A phenylalanine flanked by other aromatic side chains marks the binding site on the target, alpha-ribazole phosphatase from Bacteroidia. The starting design is a 74-residue minibinder. All structures and binding outcomes here are computed, and none is measured.

Target sequence: MKLYVVRHTRVDVPKGICYGQTDVPLADTFAEEARTIVQQLQNIPFTHVFSSPLSRCMRLAKEISPNVTKDIRLQELNFGQWEGCPWSAIYETEAGKRWFADYVNTRCPGGESYRDMLARAESFLAEIPSNAQEVLLVTHAGIVRTFATLLEKNPPEEAFNRTVGYGQITTFLRTKQAR

Starting binder sequence: QDELEEFIRAFFKALESEDPDVREALERFKSRYRQILKSKGGEGREEALKRLFRQLRAFFQLYLDNNSDYPLSF

Modelled complex:
């Protein structure tokens, strides 16, 4: 099984503002970015197409395929009470300092830890049909990082060592289910 | 250890910016780096530097949104 994991395109949110599961608007560059992504993917015979339910992912997914299955497990990290706050302000709080010291095990207030997101990403992967061949996922940078942890044995403490650009296509091989 | 310090210093240089928020955040991380180097050393220093680097990467990856001019992969 080959997974094609696409991060959504640019958003219209001020630099440095925390957003995860908040449904933020796309930037005005969407049509141009989507055309480039569609061109890159147009010759791949996807057997299954999944998307985060957030509009920034669904709008892109609909440009690629008419048949998209939404799955809430493909959402970005839930930052909880930090959603909409500047990262610079979050970092200065005691809860922020604790999270940045150990984001793997520390939950954002009213939100998730990286380990919580790993668990739902693993649950999603376990439910993909074992006979699926070419699978498209339209999702967020955090989920790409969880797949690097789960499928490429990337240490979870090093999750942010991976840069994931807007509209970037990352491929993963799921080799253990062949038998 | 020397490799980790070299890596962190290269990362600081890559993050230099005219953006006031980036410059202020970077100076806070540099100040913490200097404080750690004044510690007694050994595994205490190495662990503190690893934690600093993880926080630095997480903050700037999240702050810059990967759409920034700043290189975060090296």
């Amino acid at each position: 099984m080959k997974l094609y994991v696409v991060r959504h395109t640019r958003v219209d949110v001020p630099k440095g503002i925390c957003y995860g599961q908040t449904d933020v608007p796309l930037a005005d560059t969407f049509a141009e970015e989507a055309r480039t992504i569609v061109q890159q993917l147009q010759n791949i015979p996807f057997t299954h197409v999944f998307s985060s339910p957030l509009s920034r992912c669904m709008r892109l997914a609909k440009e690629i395929s008419p048949n998209v299955t939404k799955d809430i497990r493909l959402q970005e990290l839930n930052f909880g009470q930090w959603e909409g706050c500047p990262w610079s302000a979050i970092y200065e709080t005691e809860a922020g300092k604790r999270w940045f010291a150990d984001y793997v095990n520390t939950r954002c207030p009213g939100g998730e830890s990286y380990r919580d997101m790993l668990a739902r990403a693993e649950s999603f992967l376990a439910e993909i049909p074992s006979n699926a061949q070419e699978v498209l996922l339209v999702t967020h940078a955090g989920i790409v990082r969880t797949f690097a942890t789960l499928l490429e044995k990337n240490p979870p403490e090093e999750a942010f060592n991976r840069t994931v650009g807007y509209g970037q296509i990352t491929t993963f091989l799921r080799t253990k289910q062949a038998r | 250890q020397d490799e980790l310090e070299e890596f962190i210093r290269a990362f600081f240089k890559a993050l230099e910016s005219e953006d006031p928020d980036v410059r202020e955040a970077l100076e806070r991380f540099k100040s913490r780096y200097r404080q750690i180097l004044k510690s007694k050393g050994g595994e205490g220093r190495e662990e503190a530097l690893k934690r600093l680097f993880r926080q630095l990467r997480a903050f700037f990856q999240l702050y810059l949104d990967n759409n920034s001019d700043y290189p975060l992969s090296f």

That phenylalanine, target Phe100, meets Gln55, Ala58, Phe59 and Leu62 of binder helix 3, while helix 2 lies against target Tyr91 and Glu92. Each round makes substitutions in the template, the best binder so far.

## Round 1: positions 54, 61 and 62

Helix 3 receives serine in place of Arg54, tyrosine in place of Gln61 and valine in place of Leu62. Against the template, this variant loses heavily on predicted affinity. In the template, Arg54 touches target Glu157, Gln61 hydrogen-bonds to target Thr163 and the Phe160 backbone, and Leu62 sits among aromatic rings. The variant cannot be placed reliably on the target, and no single substitution can be blamed.

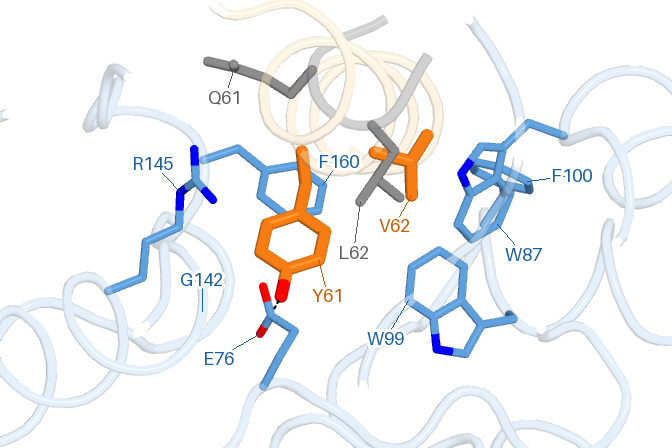
Tyrosine in place of Gln61 and valine in place of Leu62 near target Trp87, Phe100 and Phe160, with old side chains gray, new ones orange and target residues blue. In every panel, a dashed line is a polar contact in that particular model; a bond that most other predictions lack is treated as absent in the text.

## Round 2: position 62

The variant with lysine in place of Leu62 is predicted to bind far less strongly. The leucine nestles against target Trp87, Trp99, Phe100 and Phe160. No dependable complex emerges with lysine, plausibly because burying a charge in this hydrophobic pocket is costly.

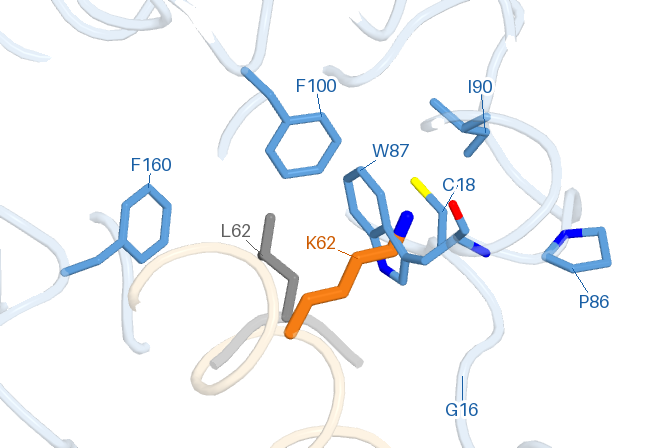
Lysine in place of Leu62, overlaid on the template's pose, near target Trp87, Phe100 and Phe160.

## Round 3: position 59

With tyrosine in place of Phe59 in helix 3, predicted binding improves, and the variant becomes the template. The ring keeps its contacts with target Trp87, Ser88, Tyr91 and Phe100, and the added hydroxyl shows no hydrogen bond. The benefit may be indirect: binder Arg51 reaches target Ala101, and binder Gln55 gains target Tyr91 and the Lys97 backbone, although binder Arg54 and Gln61 lose some contact.

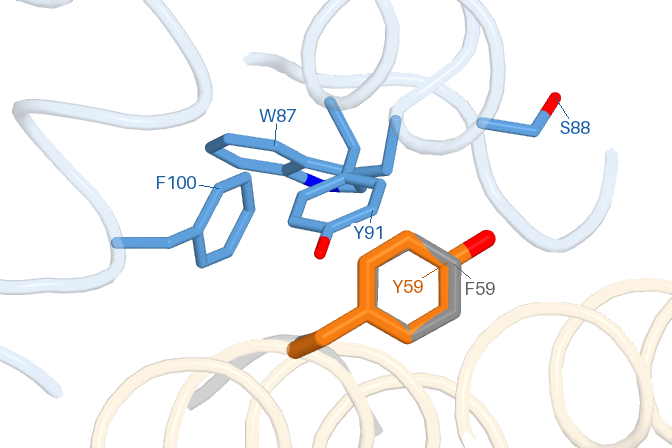
Tyrosine in place of Phe59 among target Trp87, Ser88, Tyr91 and Phe100.

## Round 4: position 62

Against the template, the variant with glutamate in place of Leu62 loses by a wide margin on computed affinity. Leucine's fit in the aromatic pocket gives way to an uncertain binding mode. Since both charges fare badly, the pocket appears to need a nonpolar occupant.

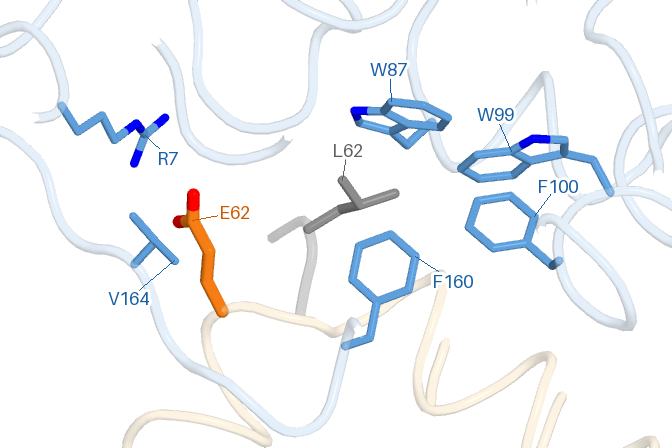
Glutamate in place of Leu62, overlaid on the template's pose, near target Trp87, Trp99, Phe100 and Phe160.

## Round 5: positions 65 and 69

The variant with tyrosine in place of Asp65 and glutamine in place of Asp69 is expected to bind much less strongly. Both lie in the loop after helix 3. In this template, Asp65 forms a salt bridge with target Arg145 and hydrogen bonds with target Arg7 and Val164, whereas Asp69 has no stable partner. Losing the charge at position 65 is a plausible cause, but the variant's placement is unresolved and neither substitution is isolated.

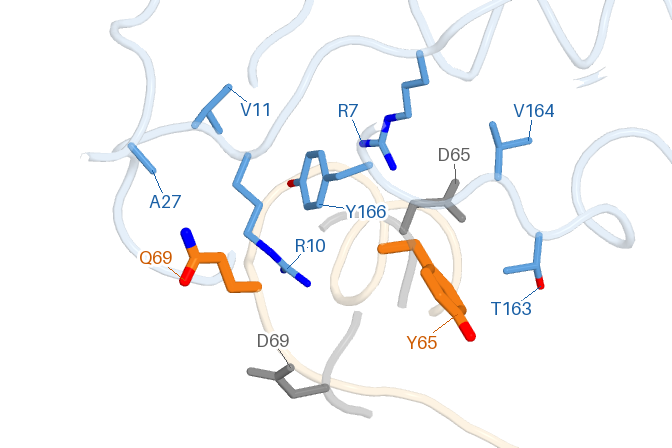
Tyrosine in place of Asp65 and glutamine in place of Asp69, with target Arg7, Val164 and Tyr166.

## Round 6: position 58

With lysine in place of Ala58 in helix 3, modelled binding deteriorates sharply. The alanine methyl rests against target Phe100 and Phe160, where a long, charged side chain probably has no room. The variant finds no well-defined position on the target.

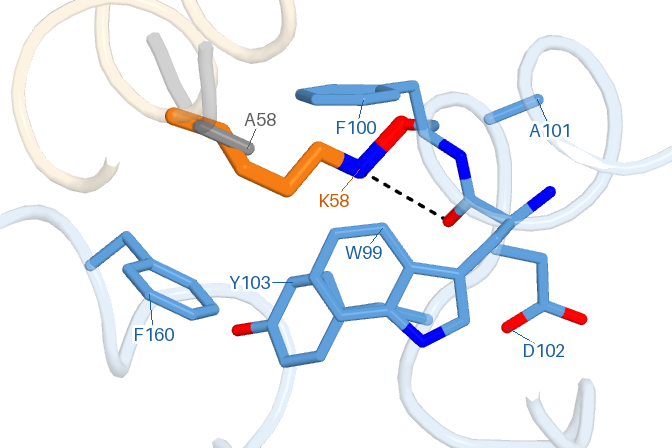
Lysine in place of Ala58 beside target Phe100, Tyr103 and Phe160.

## Round 7: positions 61 and 67

The variant with asparagine in place of Gln61 and glutamate in place of Asn67 wins against the template on predicted affinity, and both substitutions are carried forward. Gln61 touches target Phe160 and hydrogen-bonds to target Thr163, whereas the shorter asparagine bonds to the target backbone at Phe160 and Asn161. Loop position 67 loses contact with target Lys15, while binder Arg54 and Tyr63 gain backbone hydrogen bonds. Helix 3 may sit more snugly, though the credit belongs to the pair.

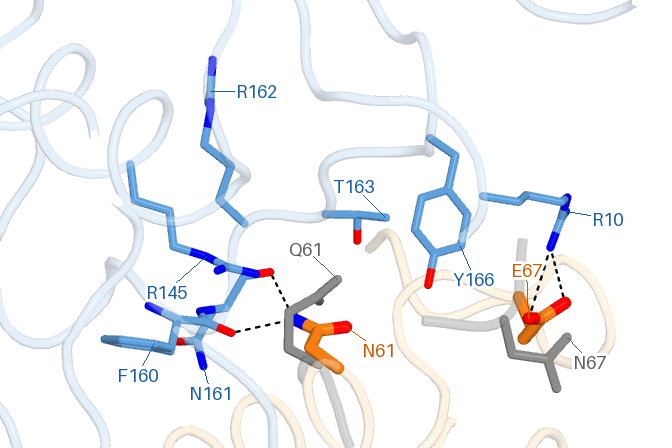
Asparagine in place of Gln61 and glutamate in place of Asn67, with target Phe160, Asn161 and Thr163.

## Round 8: position 19

The variant with lysine in place of Asp19 is predicted to bind less strongly. This loop aspartate forms a salt bridge with target Lys15, and the lysine finds no lasting partner. New contacts from binder residues 65 to 67 apparently do not make up for the lost charge pair.

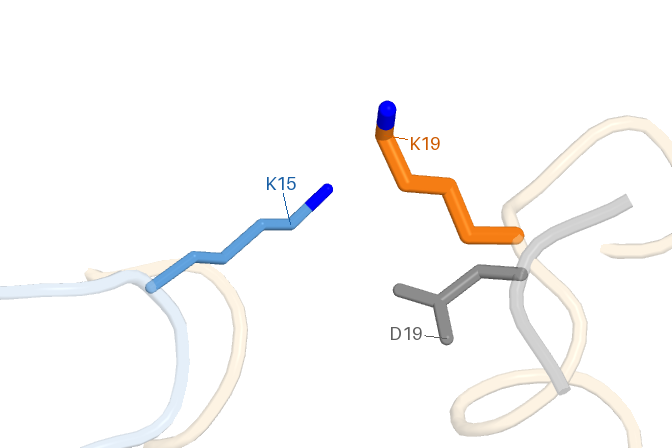
Lysine in place of Asp19, with target Lys15.

## Round 9: position 12

With leucine in place of Phe12 in helix 1, computed binding deteriorates greatly. Neither side chain steadily touches the target, and the only interface loss is a hydrogen bond from the binder Arg54 backbone to target Asn161. The contacts explain little here; the phenylalanine may support the binder's own fold.

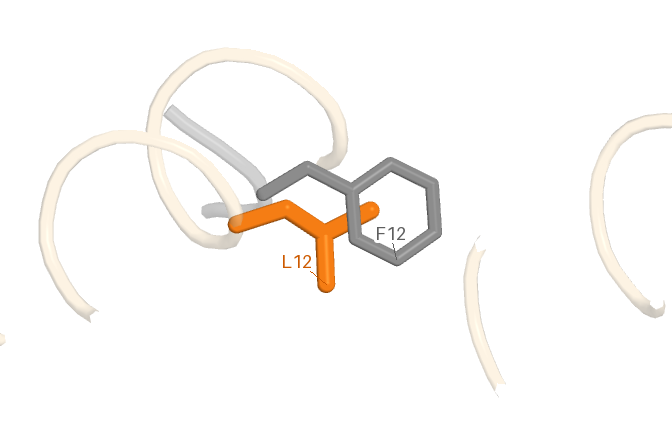
Leucine in place of Phe12, with no target residue near enough to draw.

## Round 10: positions 24, 28 and 32

Helix 2 receives arginine in place of Glu24, glutamate in place of Arg28 and valine in place of Arg32. This variant wins on predicted affinity and replaces the template. Glu24 sits near the like charge of target Glu92, whereas Arg24 forms a salt bridge with it. Position 28 switches its salt bridge from target Glu92 to Lys97 and leans on target Tyr91. Position 32 gives up its hydrogen bond to that tyrosine, and binder Tyr59 gains one to the target Ser88 backbone. Better charge matching probably underlies the joint effect.

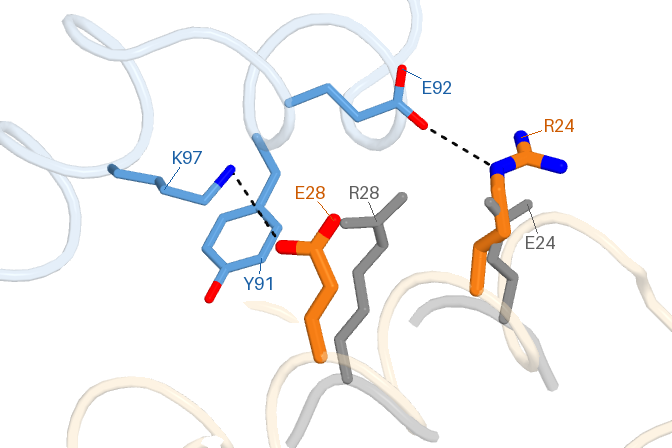
Arginine in place of Glu24 and glutamate in place of Arg28, with target Tyr91, Glu92 and Lys97.

## Round 11: positions 17 and 57

The variant with leucine in place of Ser17 and lysine in place of Arg57 is expected to bind less strongly. Loop position 17 has no stable target contact either way, and position 57 in helix 3 still touches target Asn161. Binder Tyr59 loses its bond to target Ser88, but other contacts form, leaving the cause unclear.

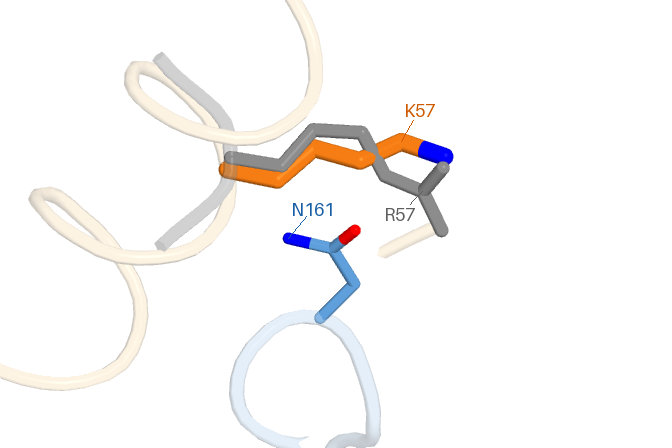
Lysine in place of Arg57 beside target Asn161.

## Round 12: positions 12, 17 and 63

With leucine in place of both Phe12 and Ser17, and phenylalanine in place of Tyr63, predicted binding deteriorates steeply. In helix 3, Phe63 preserves the tyrosine's contacts with target Lys15 and Gly16, but binder Tyr59 loses its hold on target Trp87 and Ser88. Leucine at position 12 is very costly alone and could account for the result.

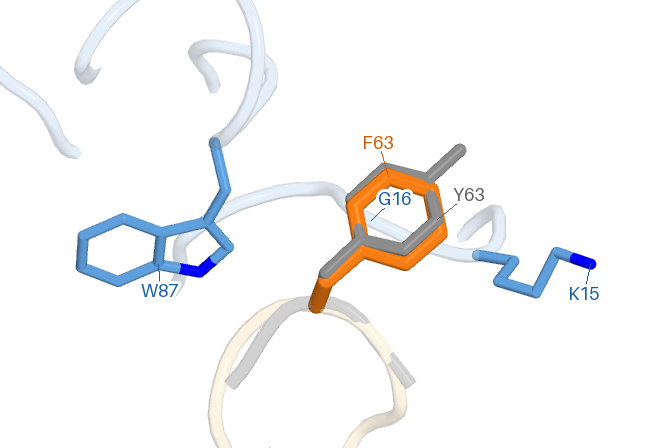
Phenylalanine in place of Tyr63, with target Lys15, Gly16 and Trp87.

## Round 13: positions 12, 17 and 62

Leucine in place of both Phe12 and Ser17 now accompanies methionine in place of Leu62. Against the template, the variant loses heavily on modelled affinity. Met62 stays in the aromatic pocket, exchanging target Trp99 for Phe79, and binder Tyr59 again parts from target Trp87. Because position 12 also changes, methionine's own effect is unknown.

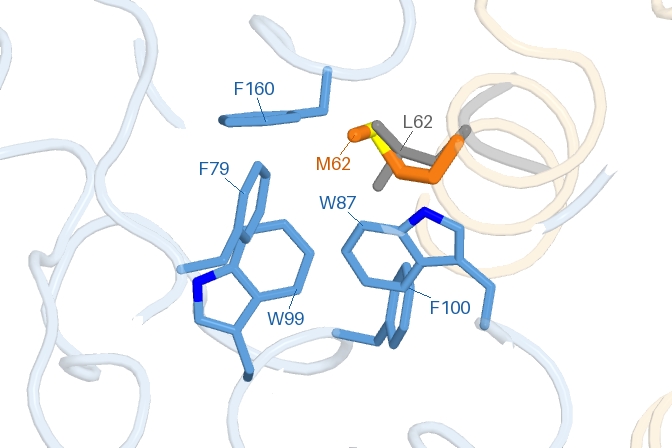
Methionine in place of Leu62 among target Phe79, Trp87, Trp99, Phe100 and Phe160.

## Round 14: positions 5, 63 and 65

The variant with alanine in place of Glu5, phenylalanine in place of Tyr63 and alanine in place of Asp65 is predicted to bind far less strongly. In this template, Asp65 pairs with target Arg7 and hydrogen-bonds to target Tyr166; alanine offers only a backbone bond to the latter. Phe63 keeps target Gly16 but loses Lys15, and position 5 in helix 1 has no consistent target contact. The missing salt bridge probably contributes.

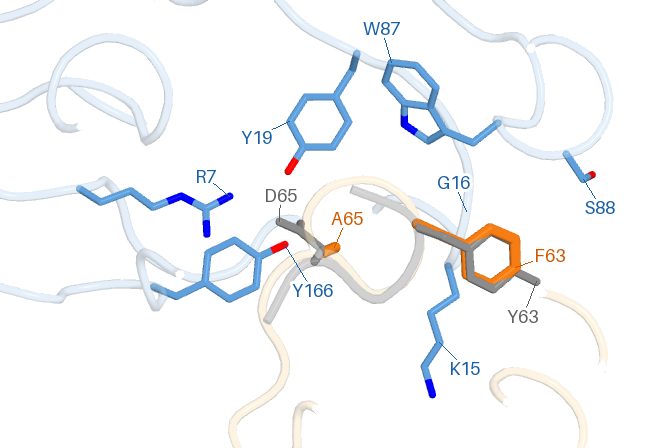
Phenylalanine in place of Tyr63 and alanine in place of Asp65, with target Arg7, Lys15, Gly16 and Tyr166.

## Round 15: position 65

With alanine in place of Asp65 alone, computed binding deteriorates. The alanine only grazes target Arg7 and Tyr166, which supports a role for the carboxylate. The loss is smaller than in round 14, suggesting that the substitutions at position 5, position 63 or both add to the cost there.

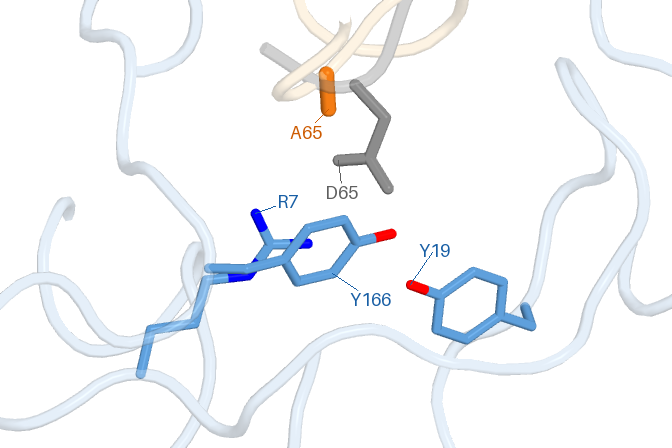
Alanine in place of Asp65, with target Arg7, Tyr19 and Tyr166.

## The resulting design

The best design is the round 10 variant, which is predicted to bind far better than the start and has a confidently modelled interface. Its new residues are Arg24, Glu28, Val32, Tyr59, Asn61 and Glu67.

Final binder sequence: QDELEEFIRAFFKALESEDPDVRRALEEFKSVYRQILKSKGGEGREEALKRLFRQLRAYFNLYLDNESDYPLSF

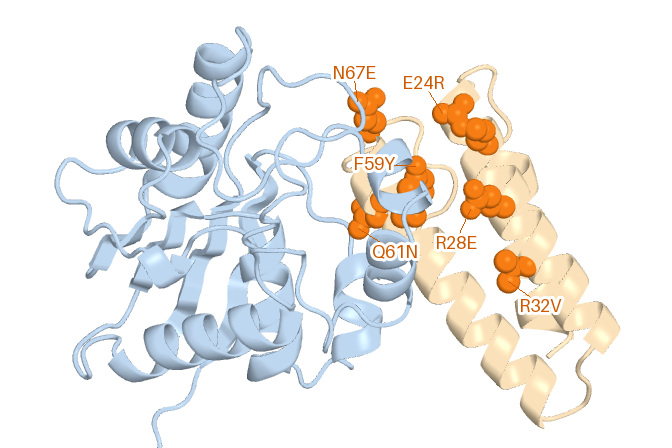
The final complex, with the target pale blue, the binder pale orange and side chains that differ from the start as orange spheres.

The predictions favor a binder whose helix 3 fits the target's aromatic patch around Trp87, Phe100 and Phe160, with a small side chain at position 58, tyrosine at 59 and leucine at 62. Beside this core, they favor asparagine at 61 reaching the target backbone, a choice tested only together with glutamate at 67.

At the rim, they favor complementary charges: binder Asp19 with target Lys15, binder Arg24 with target Glu92, binder Glu28 with target Lys97, and binder Asp65 with target Arg7. They argue against either charge at binder position 62, lysine at 58, removal of the acids at 19 and 65, and leucine in place of Phe12, which appears to matter without directly engaging the target.